The target is the bacterial quinol monooxygenase YgiN.

Target sequence: MAQRLTVEFFVKAGMEADFEALALPAAARVRADDPGCLQYHFFHALGDSTKYVLVEAWDTAENLAAHGASPAIAGMRELGPLLAERSILHRYED

Starting binder: QLPKGVYFTEEEMEFARFIVAVFLKFLNRFKPKSKKEKKQVKQAKKLLKENKDDFFERYLTDEEFAKIINQLIKLYIKDKKKQ

Predicted complex (target, then binder):
Amino acid sequence: MAQRLTVEFFVKAGMEADFEALALPAAARVRADDPGCLQYHFFHALGDSTKYVLVEAWDTAENLAAHGASPAIAGMRELGPLLAERSILHRYED
Amino acid sequence: QLPKGVYFTEEEMEFARFIVAVFLKFLNRFKPKSKKEKKQVKQAKKLLKENKDDFFERYLTDEEFAKIINQLIKLYIKDKKKQ
């Protein structure tokens, strides 16, 4: 069963380029290396340069769990200083 | 002052419990083939059972916990490749 989640990020004004410099290579590593990744892309809000959403899809619950507890999550902690407020994670029920 | 860095939303806590449940199911069916793997399974099971509600907090703040969980993830990936 495919697993789907979103993570909303609210970046400090003026730190958008710094955020992308860290986030885009990290997302590329996830897509290349994490088993079962079907989607892992950042989307940018039209008209609001500070708002991003990461959209994720995984082929199985196990592969999502391996990603969620992986060094990739620890690497995403480096994004924290760039955020204006806490990110919002939402996992969708099937 | 309140500990600001330790707050998790209910949805994040549900996601943590989901991760723990999935890995416990894996570990219950996994058959270790070496002494190293037996130790890894034993350590991971203990930590997951003890931290069902605070998995993310421990993973983010306790380097030894994170190391054991990272070893579990490697074991899972290795096992999946052999299937």
């Amino acid at each position: 069963m495919a697993q789907r989640l979103t993570v909303e990020f609210f970046v400090k004004a003026g730190m958008e380029a710094d955020f992308e410099a860290l986030a885009l290579p990290a997302a590329a590593r996830v897509r290349a290396d994490d088993p079962g990744c079907l989607q892992y892309h950042f989307f940018h809000a039209l008209g609001d340069s500070t708002k991003y959403v990461l959209v994720e899809a995984w082929d199985t619950a196990e592969n999502l769990a391996a990603h969620g507890a992986s060094p990739a999550i620890a690497g995403m902690r480096e994004l924290g200083p760039l955020l204006a407020e806490r990110s919002i994670l939402h996992r969708y029920e099937d | 002052q309140l500990p600001k860095g330790v707050y998790f939303t209910e949805e994040e806590m549900e996601f943590a419990r989901f991760i723990v449940a999935v890995f416990l199911k894996f570990l219950n069916r996994f058959k270790p083939k070496s002494k190293k793997e037996k130790k890894q399974v034993k350590q991971a099971k203990k930590l997951l059972k003890e931290n069902k509600d605070d998995f993310f907090e421990r993973y983010l703040t306790d380097e030894e916990f994170a190391k054991i969980i990272n070893q579990l993830i490697k074991l899972y990936i290795k096992d999946k490749k052999k299937q």

All structures and binding effects described here are predicted by computation, and none has been measured at the bench.

## Mutant 1: P3L+F23L

The P3L+F23L variant is predicted to bind more tightly than the starting binder, and it becomes the working design. In the binder's first helix, Phe23 lies across the target's Ala65, Ala66 and Ala69, whereas the smaller leucine keeps only Ala65. Binder Ile19 now reaches target Ala69 and binder Phe56 meets target Ile73, although binder Tyr59 loses its backbone hydrogen bonds to the target. Position 3, in the N-terminal loop, makes no lasting contact as proline or leucine. Repacking may explain the gain, but neither mutation can be credited alone.

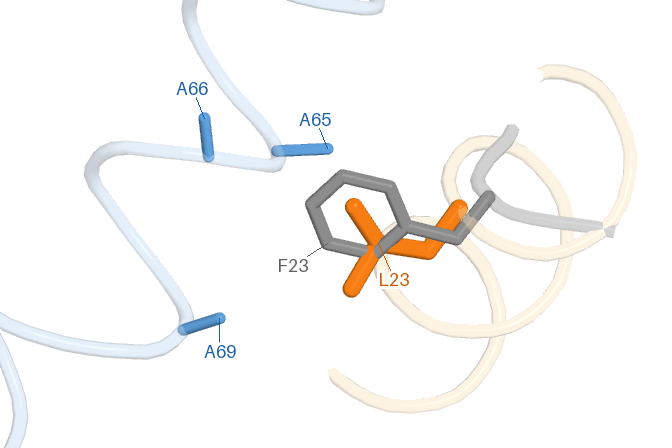
F23L beside target Ala65, Ala66 and Ala69, with the old side chain in gray, the new one in orange and the target's residues in blue. These views use one predicted model apiece and draw its polar contacts as dashes; a bond that most other predictions lack is treated as absent in the text.

## Mutant 2: F56I+Y76V

For this binder, F56I+Y76V is predicted to hinder binding severely, so the working design stands. Phe56, in the binder's third helix, rests on target Ile73. Tyr76, in the fourth, covers target Glu62, Asn63 and Ala66 and hydrogen-bonds to Asn63. The mutant has no reliable placement on the target, but both replacements are shorter, and valine has no hydroxyl to offer Asn63.

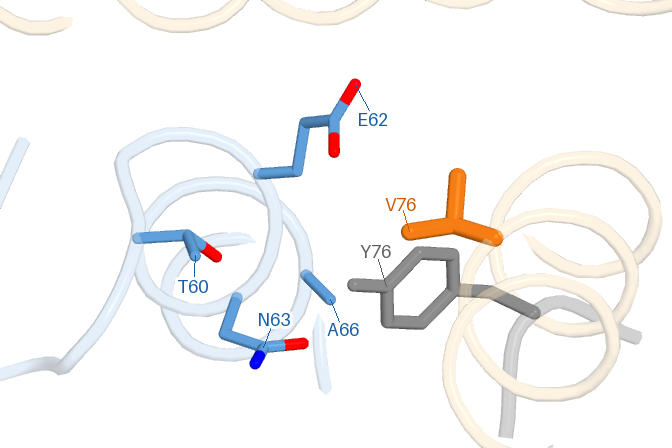
Y76V with target Thr60, Glu62, Asn63 and Ala66.

## Mutant 3: L23V

With L23V, the binder is expected to bind much less tightly, and the mutation is dropped. Leu23 sits against target Ala65, while the valine version yields no trustworthy complex to inspect. Valine is shorter and, being β-branched, less comfortable in a helix, so lost reach or a disturbed binder helix could be responsible.

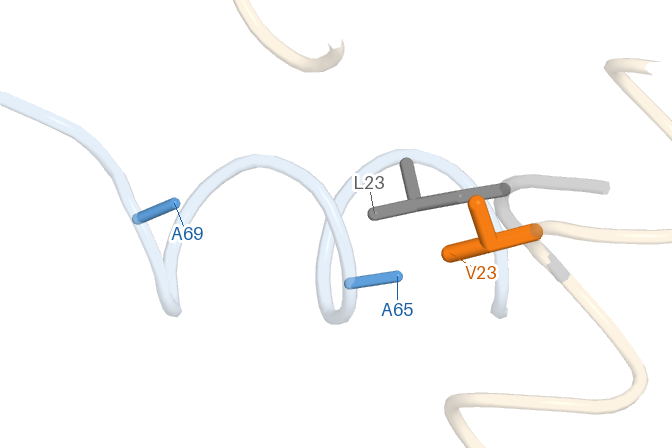
L23V near target Ala65 and Ala69.

## Mutant 4: N70Q

The complex with the binder bearing N70Q is predicted to be tighter than with the working design, and the mutation is carried forward. Asn70, in the binder's fourth helix, hydrogen-bonds to target Ser70, yet the longer glutamine finds no regular partner. Meanwhile binder Tyr59 recovers its packing and backbone hydrogen bond at target Ala69, and binder Ile19, Tyr76 and Ile77 give up some contact. Any benefit seems indirect, perhaps through better seating of Tyr59.

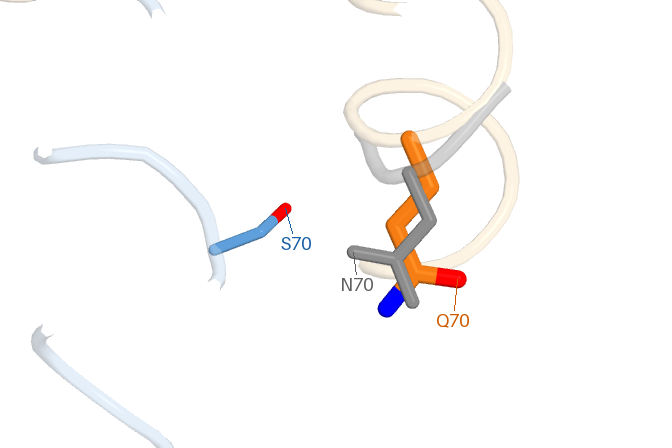
N70Q next to target Ser70.

## Mutant 5: E14H+L60D

In the model, E14H+L60D reduces binding, and it is not kept. Binder Glu14, in the first helix, only grazes target Arg91, and histidine has no consistent contact. Binder Leu60, in the third helix, lies against target Ile73 and Arg77. Aspartate forms a salt bridge with Arg77 but lets go of Ile73, and binder Tyr7 loses its backbone hydrogen bond to target Arg86. An exposed ion pair may be poor compensation for hydrophobic packing, though E14H could share the blame.

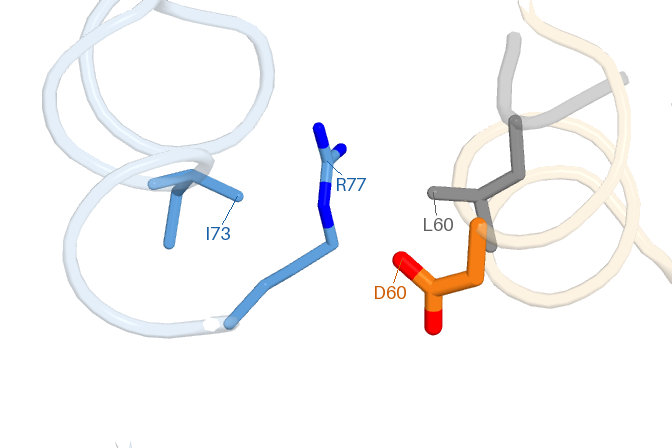
L60D with target Ile73 and Arg77.

## Mutant 6: E11W+L23M+I73L

The E11W+L23M+I73L variant is computed to bind far less strongly, and it is set aside. Glu11, in the binder's first helix, hydrogen-bonds to His90 on a target strand; tryptophan gives that up and leans on target Leu89. Met23 only brushes the target, as Leu23 now does. In the binder's fourth helix, Leu73 keeps the isoleucine's contacts with target Ala66 and Ala69 and adds Ser70. The whole binder shifts, breaking the salt bridge from its Glu12 to target Arg86, so the cost is hard to assign.

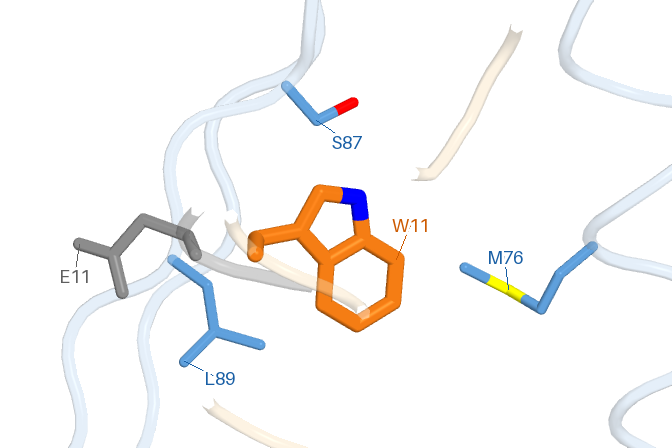
E11W with target Met76, Ser87 and Leu89, the old binder superimposed on the new pose.

## Mutant 7: K4D+T9S

The K4D+T9S variant is predicted to bind more tightly and takes over as the working design. Both mutations lie in the binder's N-terminal loop. Neither lysine nor aspartate at position 4 engages the target steadily, and Ser9 only skims target Arg86, against which Thr9 packs. Binder Phe15 picks up target Leu5. A more negative loop might suit the nearby arginine, but the contacts do not really explain the gain.

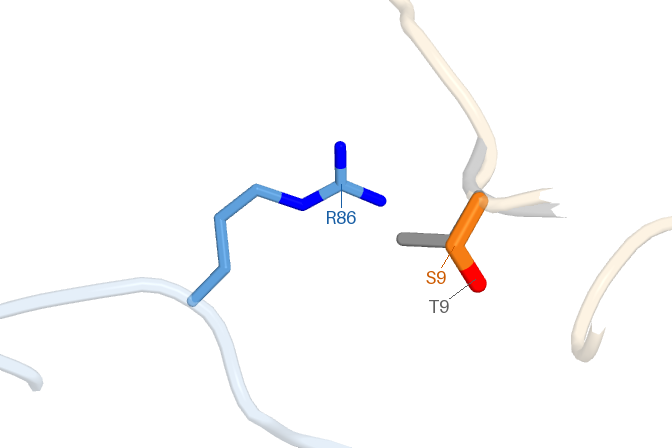
T9S beside target Arg86.

## Mutant 8: F55W+Y59W

For this binder, F55W+Y59W is computed to hinder binding badly, and the working design is unchanged. Both residues belong to the binder's third helix. Phe55 touches target Ala69, while Tyr59 packs on target Ala69 and Ile73 and hydrogen-bonds to the backbone of Ala69 and Ser70. The mutant cannot be placed with confidence. Plausibly the larger rings crowd this spot, or tryptophan cannot reproduce the tyrosine's hydrogen bonding.

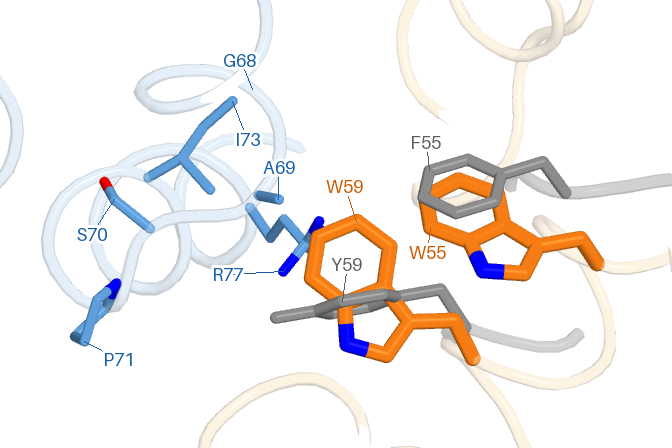
Y59W and F55W with target Gly68, Ala69, Ser70, Pro71, Ile73 and Arg77.

## Mutant 9: F18Y+Y59R

With F18Y+Y59R, the binder is expected to bind much less tightly, so neither mutation stays. Phe18, in the binder's first helix, packs against target Ala61, Leu64 and Arg91, whereas tyrosine makes only glancing contact with target Gln3 and Ala61. Arg59 likewise skims the surface and lacks the backbone hydrogen bonds of Tyr59. Binder Phe56 and Leu60 also come off target Ile73. Both mutated sites lose their close fit, and either could account for the drop.

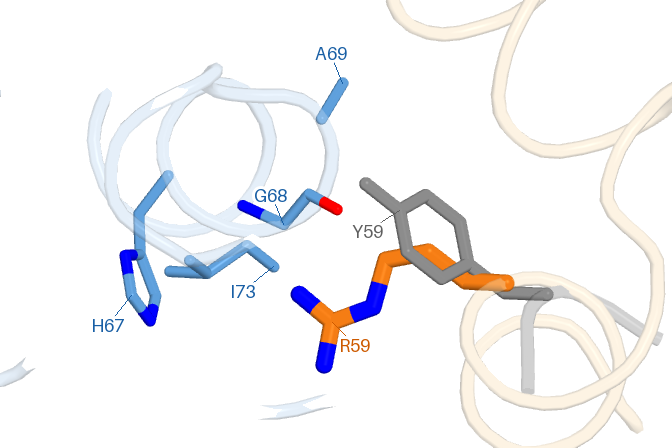
Y59R with target His67, Gly68, Ala69 and Ile73, the old binder superimposed on the new pose.

## Mutant 10: V22A+I73L

The complex bearing V22A+I73L is predicted to be much looser, and the pair is discarded. Val22, in the binder's first helix, fits against target Ala61, Glu62 and Ala65, which alanine can scarcely reach. Binder Leu73 again contacts target Ala66, Ala69 and Ser70. A gap at position 22 is the obvious suspect, but I73L also appears in mutant 6 and may carry its own cost.

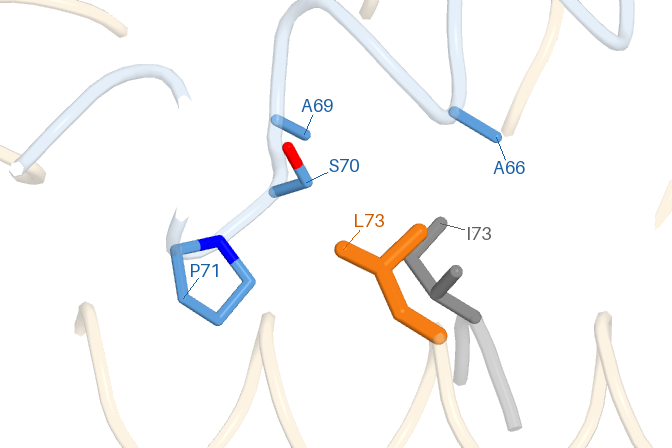
I73L against target Ala66, Ala69, Ser70 and Pro71.

## Mutant 11: F18V

In this binder, F18V is predicted to reduce binding sharply, and phenylalanine stays. Its ring spans target Ala61 and Leu64 on a helix and Arg91 on a strand. With valine, no dependable binding arrangement emerges. This mutation comes alone, so the loss belongs to position 18, presumably because valine is too short to bridge those surfaces.

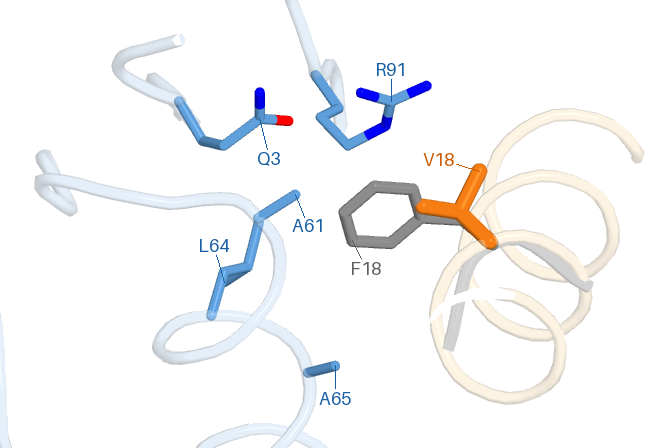
F18V among target Gln3, Ala61, Leu64, Ala65 and Arg91.

## Mutant 12: Y7L+E11S

The Y7L+E11S variant is expected to bind less strongly and is not carried forward. Tyr7, in the binder's N-terminal loop, lies on target Arg86 and hydrogen-bonds to it through the backbone; leucine keeps only a light touch on target Arg86 and Ser87. Ser11 trades the glutamate's hydrogen bond to target His90 for one to the backbone of Leu89. That new bond apparently cannot make up for what the pair gives away.

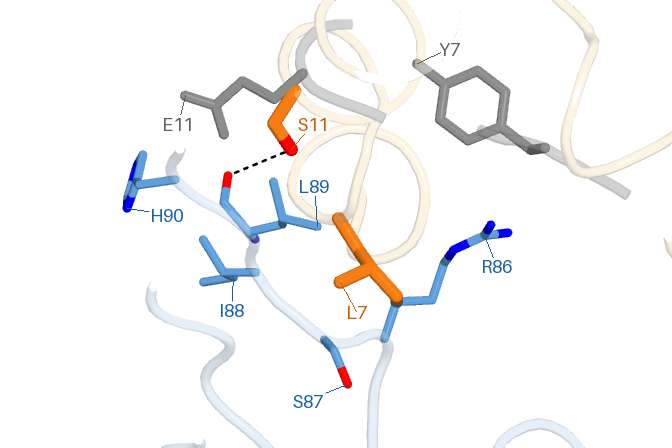
E11S and Y7L along target Arg86, Ser87, Ile88, Leu89 and His90.

## Mutant 13: I73S

The I73S variant is predicted to bind far less tightly than the working design, which is retained. The binder's Ile73 covers target Ala66 and Ala69. Serine still touches Ala69 and hydrogen-bonds to the backbone of Ala66, and binder Ile69 moves onto Ala69, but binder Phe55 and Phe56 lose their target contacts. These exposed alanine methyls seem to need a substantial nonpolar partner more than a hydrogen bond.

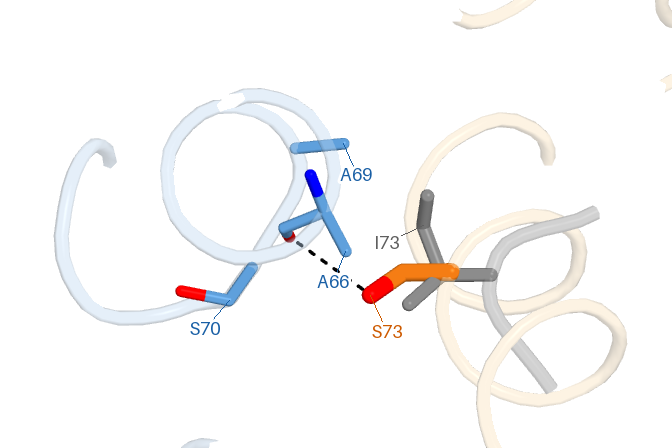
I73S with target Ala66, Ala69 and Ser70.

## Mutant 14: F18M+I73S+Y76I

For this binder, F18M+I73S+Y76I is expected to hinder binding greatly, and it is dropped. Met18 holds target Leu64 and Arg91 but misses Ala61. Ser73 again bonds to the backbone of target Ala66. Ile76 keeps Ala66 but loses the tyrosine's packing on target Glu62 and hydrogen bond to Asn63. Since I73S is very costly by itself, this says little about the other mutations.

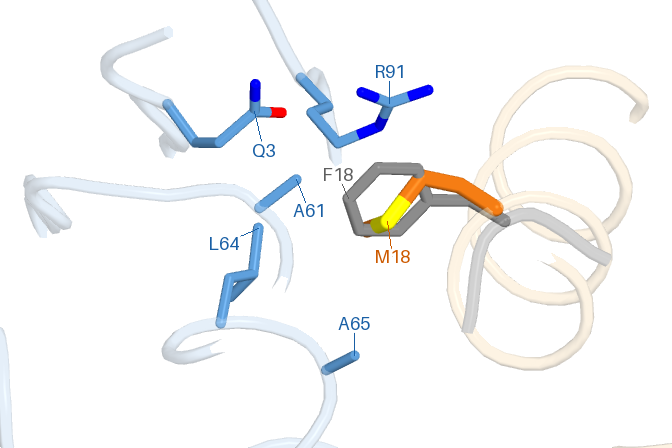
F18M among target Gln3, Ala61, Leu64, Ala65 and Arg91.

## Mutant 15: Q1S+Y7D+L60F

With Q1S+Y7D+L60F, the binder is expected to bind more tightly, and this becomes the working design. Ser1 brushes target Arg86 and Ser87, where glutamine has no stable contact. Asp7 keeps the backbone hydrogen bond to Arg86 without the tyrosine's packing. Phe60 covers target Ile73 and Arg77 as leucine does, though a backbone hydrogen bond to Arg77 goes, and binder Phe55 and Phe56 disengage. Most strikingly, binder Leu3, present since mutant 1, now settles against target Phe9, Met76 and Leu83. That hydrophobic foothold may explain the gain, but which mutation enables it is unresolved.

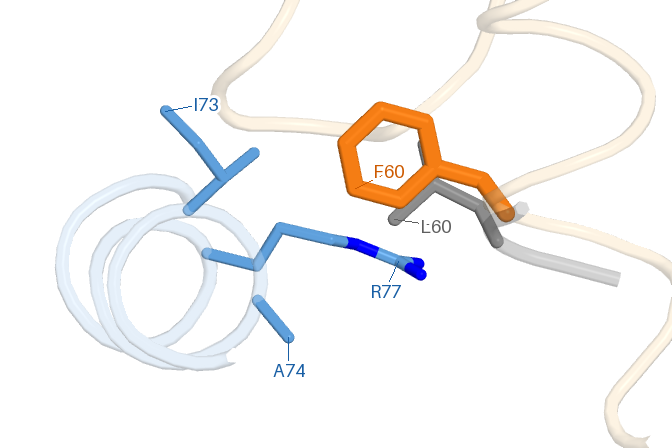
L60F with target Ile73, Ala74 and Arg77.

## Mutant 16: V6G+F18V+I73S

The complex bearing V6G+F18V+I73S is computed to be much looser, and the working design remains. Glycine removes the faint contact of binder loop residue Val6 with target Arg86. Val18 barely reaches target Arg91, leaving Ala61, Leu64 and Ala65, and neighboring binder Phe15 loses much of its packing. Ser73 again swaps packing on target Ala66 for a hydrogen bond. F18V and I73S are each damaging alone, so V6G cannot be judged.

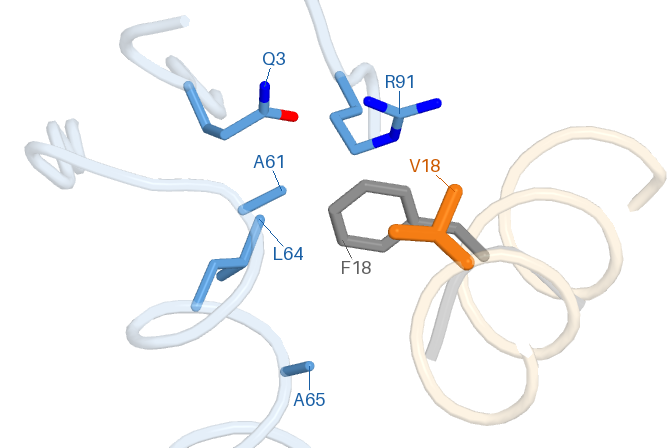
F18V with target Gln3, Ala61, Leu64, Ala65 and Arg91.

## Mutant 17: L3H+E12S

In the model, L3H+E12S reduces binding greatly, and it is not adopted. Binder Leu3 nestles among target Phe9, Met76, Leu83 and Ser87, while the more polar histidine finds no stable seat. Glu12, in the binder's first helix, only grazes target Arg86, Ser87 and Leu89, and serine loses even that. The binder shifts, and its Glu11 no longer hydrogen-bonds to target His90. Losing the leucine anchor is the likelier cause, though the mutations are not separated.

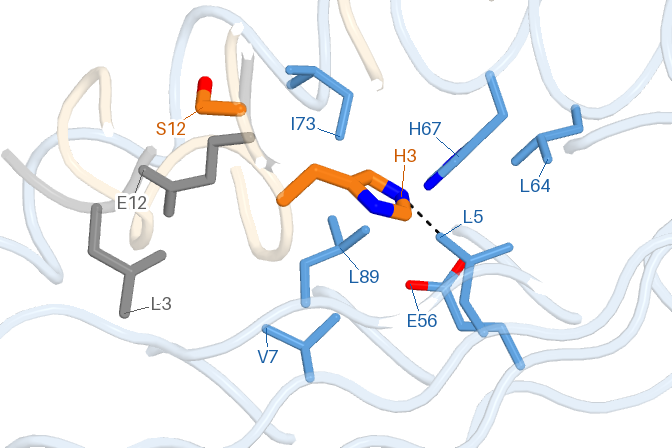
L3H and E12S with target Leu5, Val7, Glu56, Leu64, His67, Ile73 and Leu89, the old binder superimposed on the new pose.

## The final design and what YgiN favors

The best design is mutant 15, which carries Q1S+P3L+K4D+Y7D+T9S+F23L+L60F+N70Q. It is predicted to bind far more tightly than the starting binder, with a confidently modelled interface.

Final sequence: SLLDGVDFSEEEMEFARFIVAVLLKFLNRFKPKSKKEKKQVKQAKKLLKENKDDFFERYFTDEEFAKIIQQLIKLYIKDKKKQ

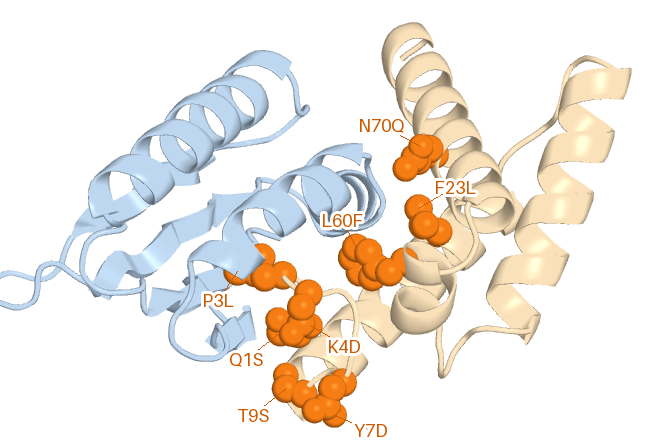
The whole final complex, with the target in pale blue, the binder in pale orange and side chains that differ from the start as orange spheres.

The predictions favor hydrophobic cover for the target's alanine-rich stretch from Ala61 to Ala69. Binder Phe15 and Phe18 bridge from there to the strand bearing Arg91, with binder Ile19, Val22 and Ile73 filling in along the helix. Single mutations give the firmest evidence: phenylalanine is strongly preferred to valine at binder position 18, leucine to valine at 23, and isoleucine to serine at 73. The models also favor leucine at position 3, against target Phe9, Met76 and Leu83, and a large nonpolar residue at 60, over target Ile73 and Arg77.

The favored polar contacts border this packing. Binder Tyr59 bonds to the backbone of target Ala69 and Ser70, binder Tyr76 and Lys80 to target Asn63, binder Glu11 to target His90, and binder residue 7, through the backbone, to target Arg86. Glutamine is preferred to asparagine at binder position 70, and it ends up against target Pro71.

The predictions discourage shrinking the hydrophobic anchors, or trading their packing for a hydrogen bond or salt bridge. Less certainly, since these mutations come only in combination, they also argue against tryptophan at binder positions 11, 55 and 59, and against replacing Tyr59 or Tyr76.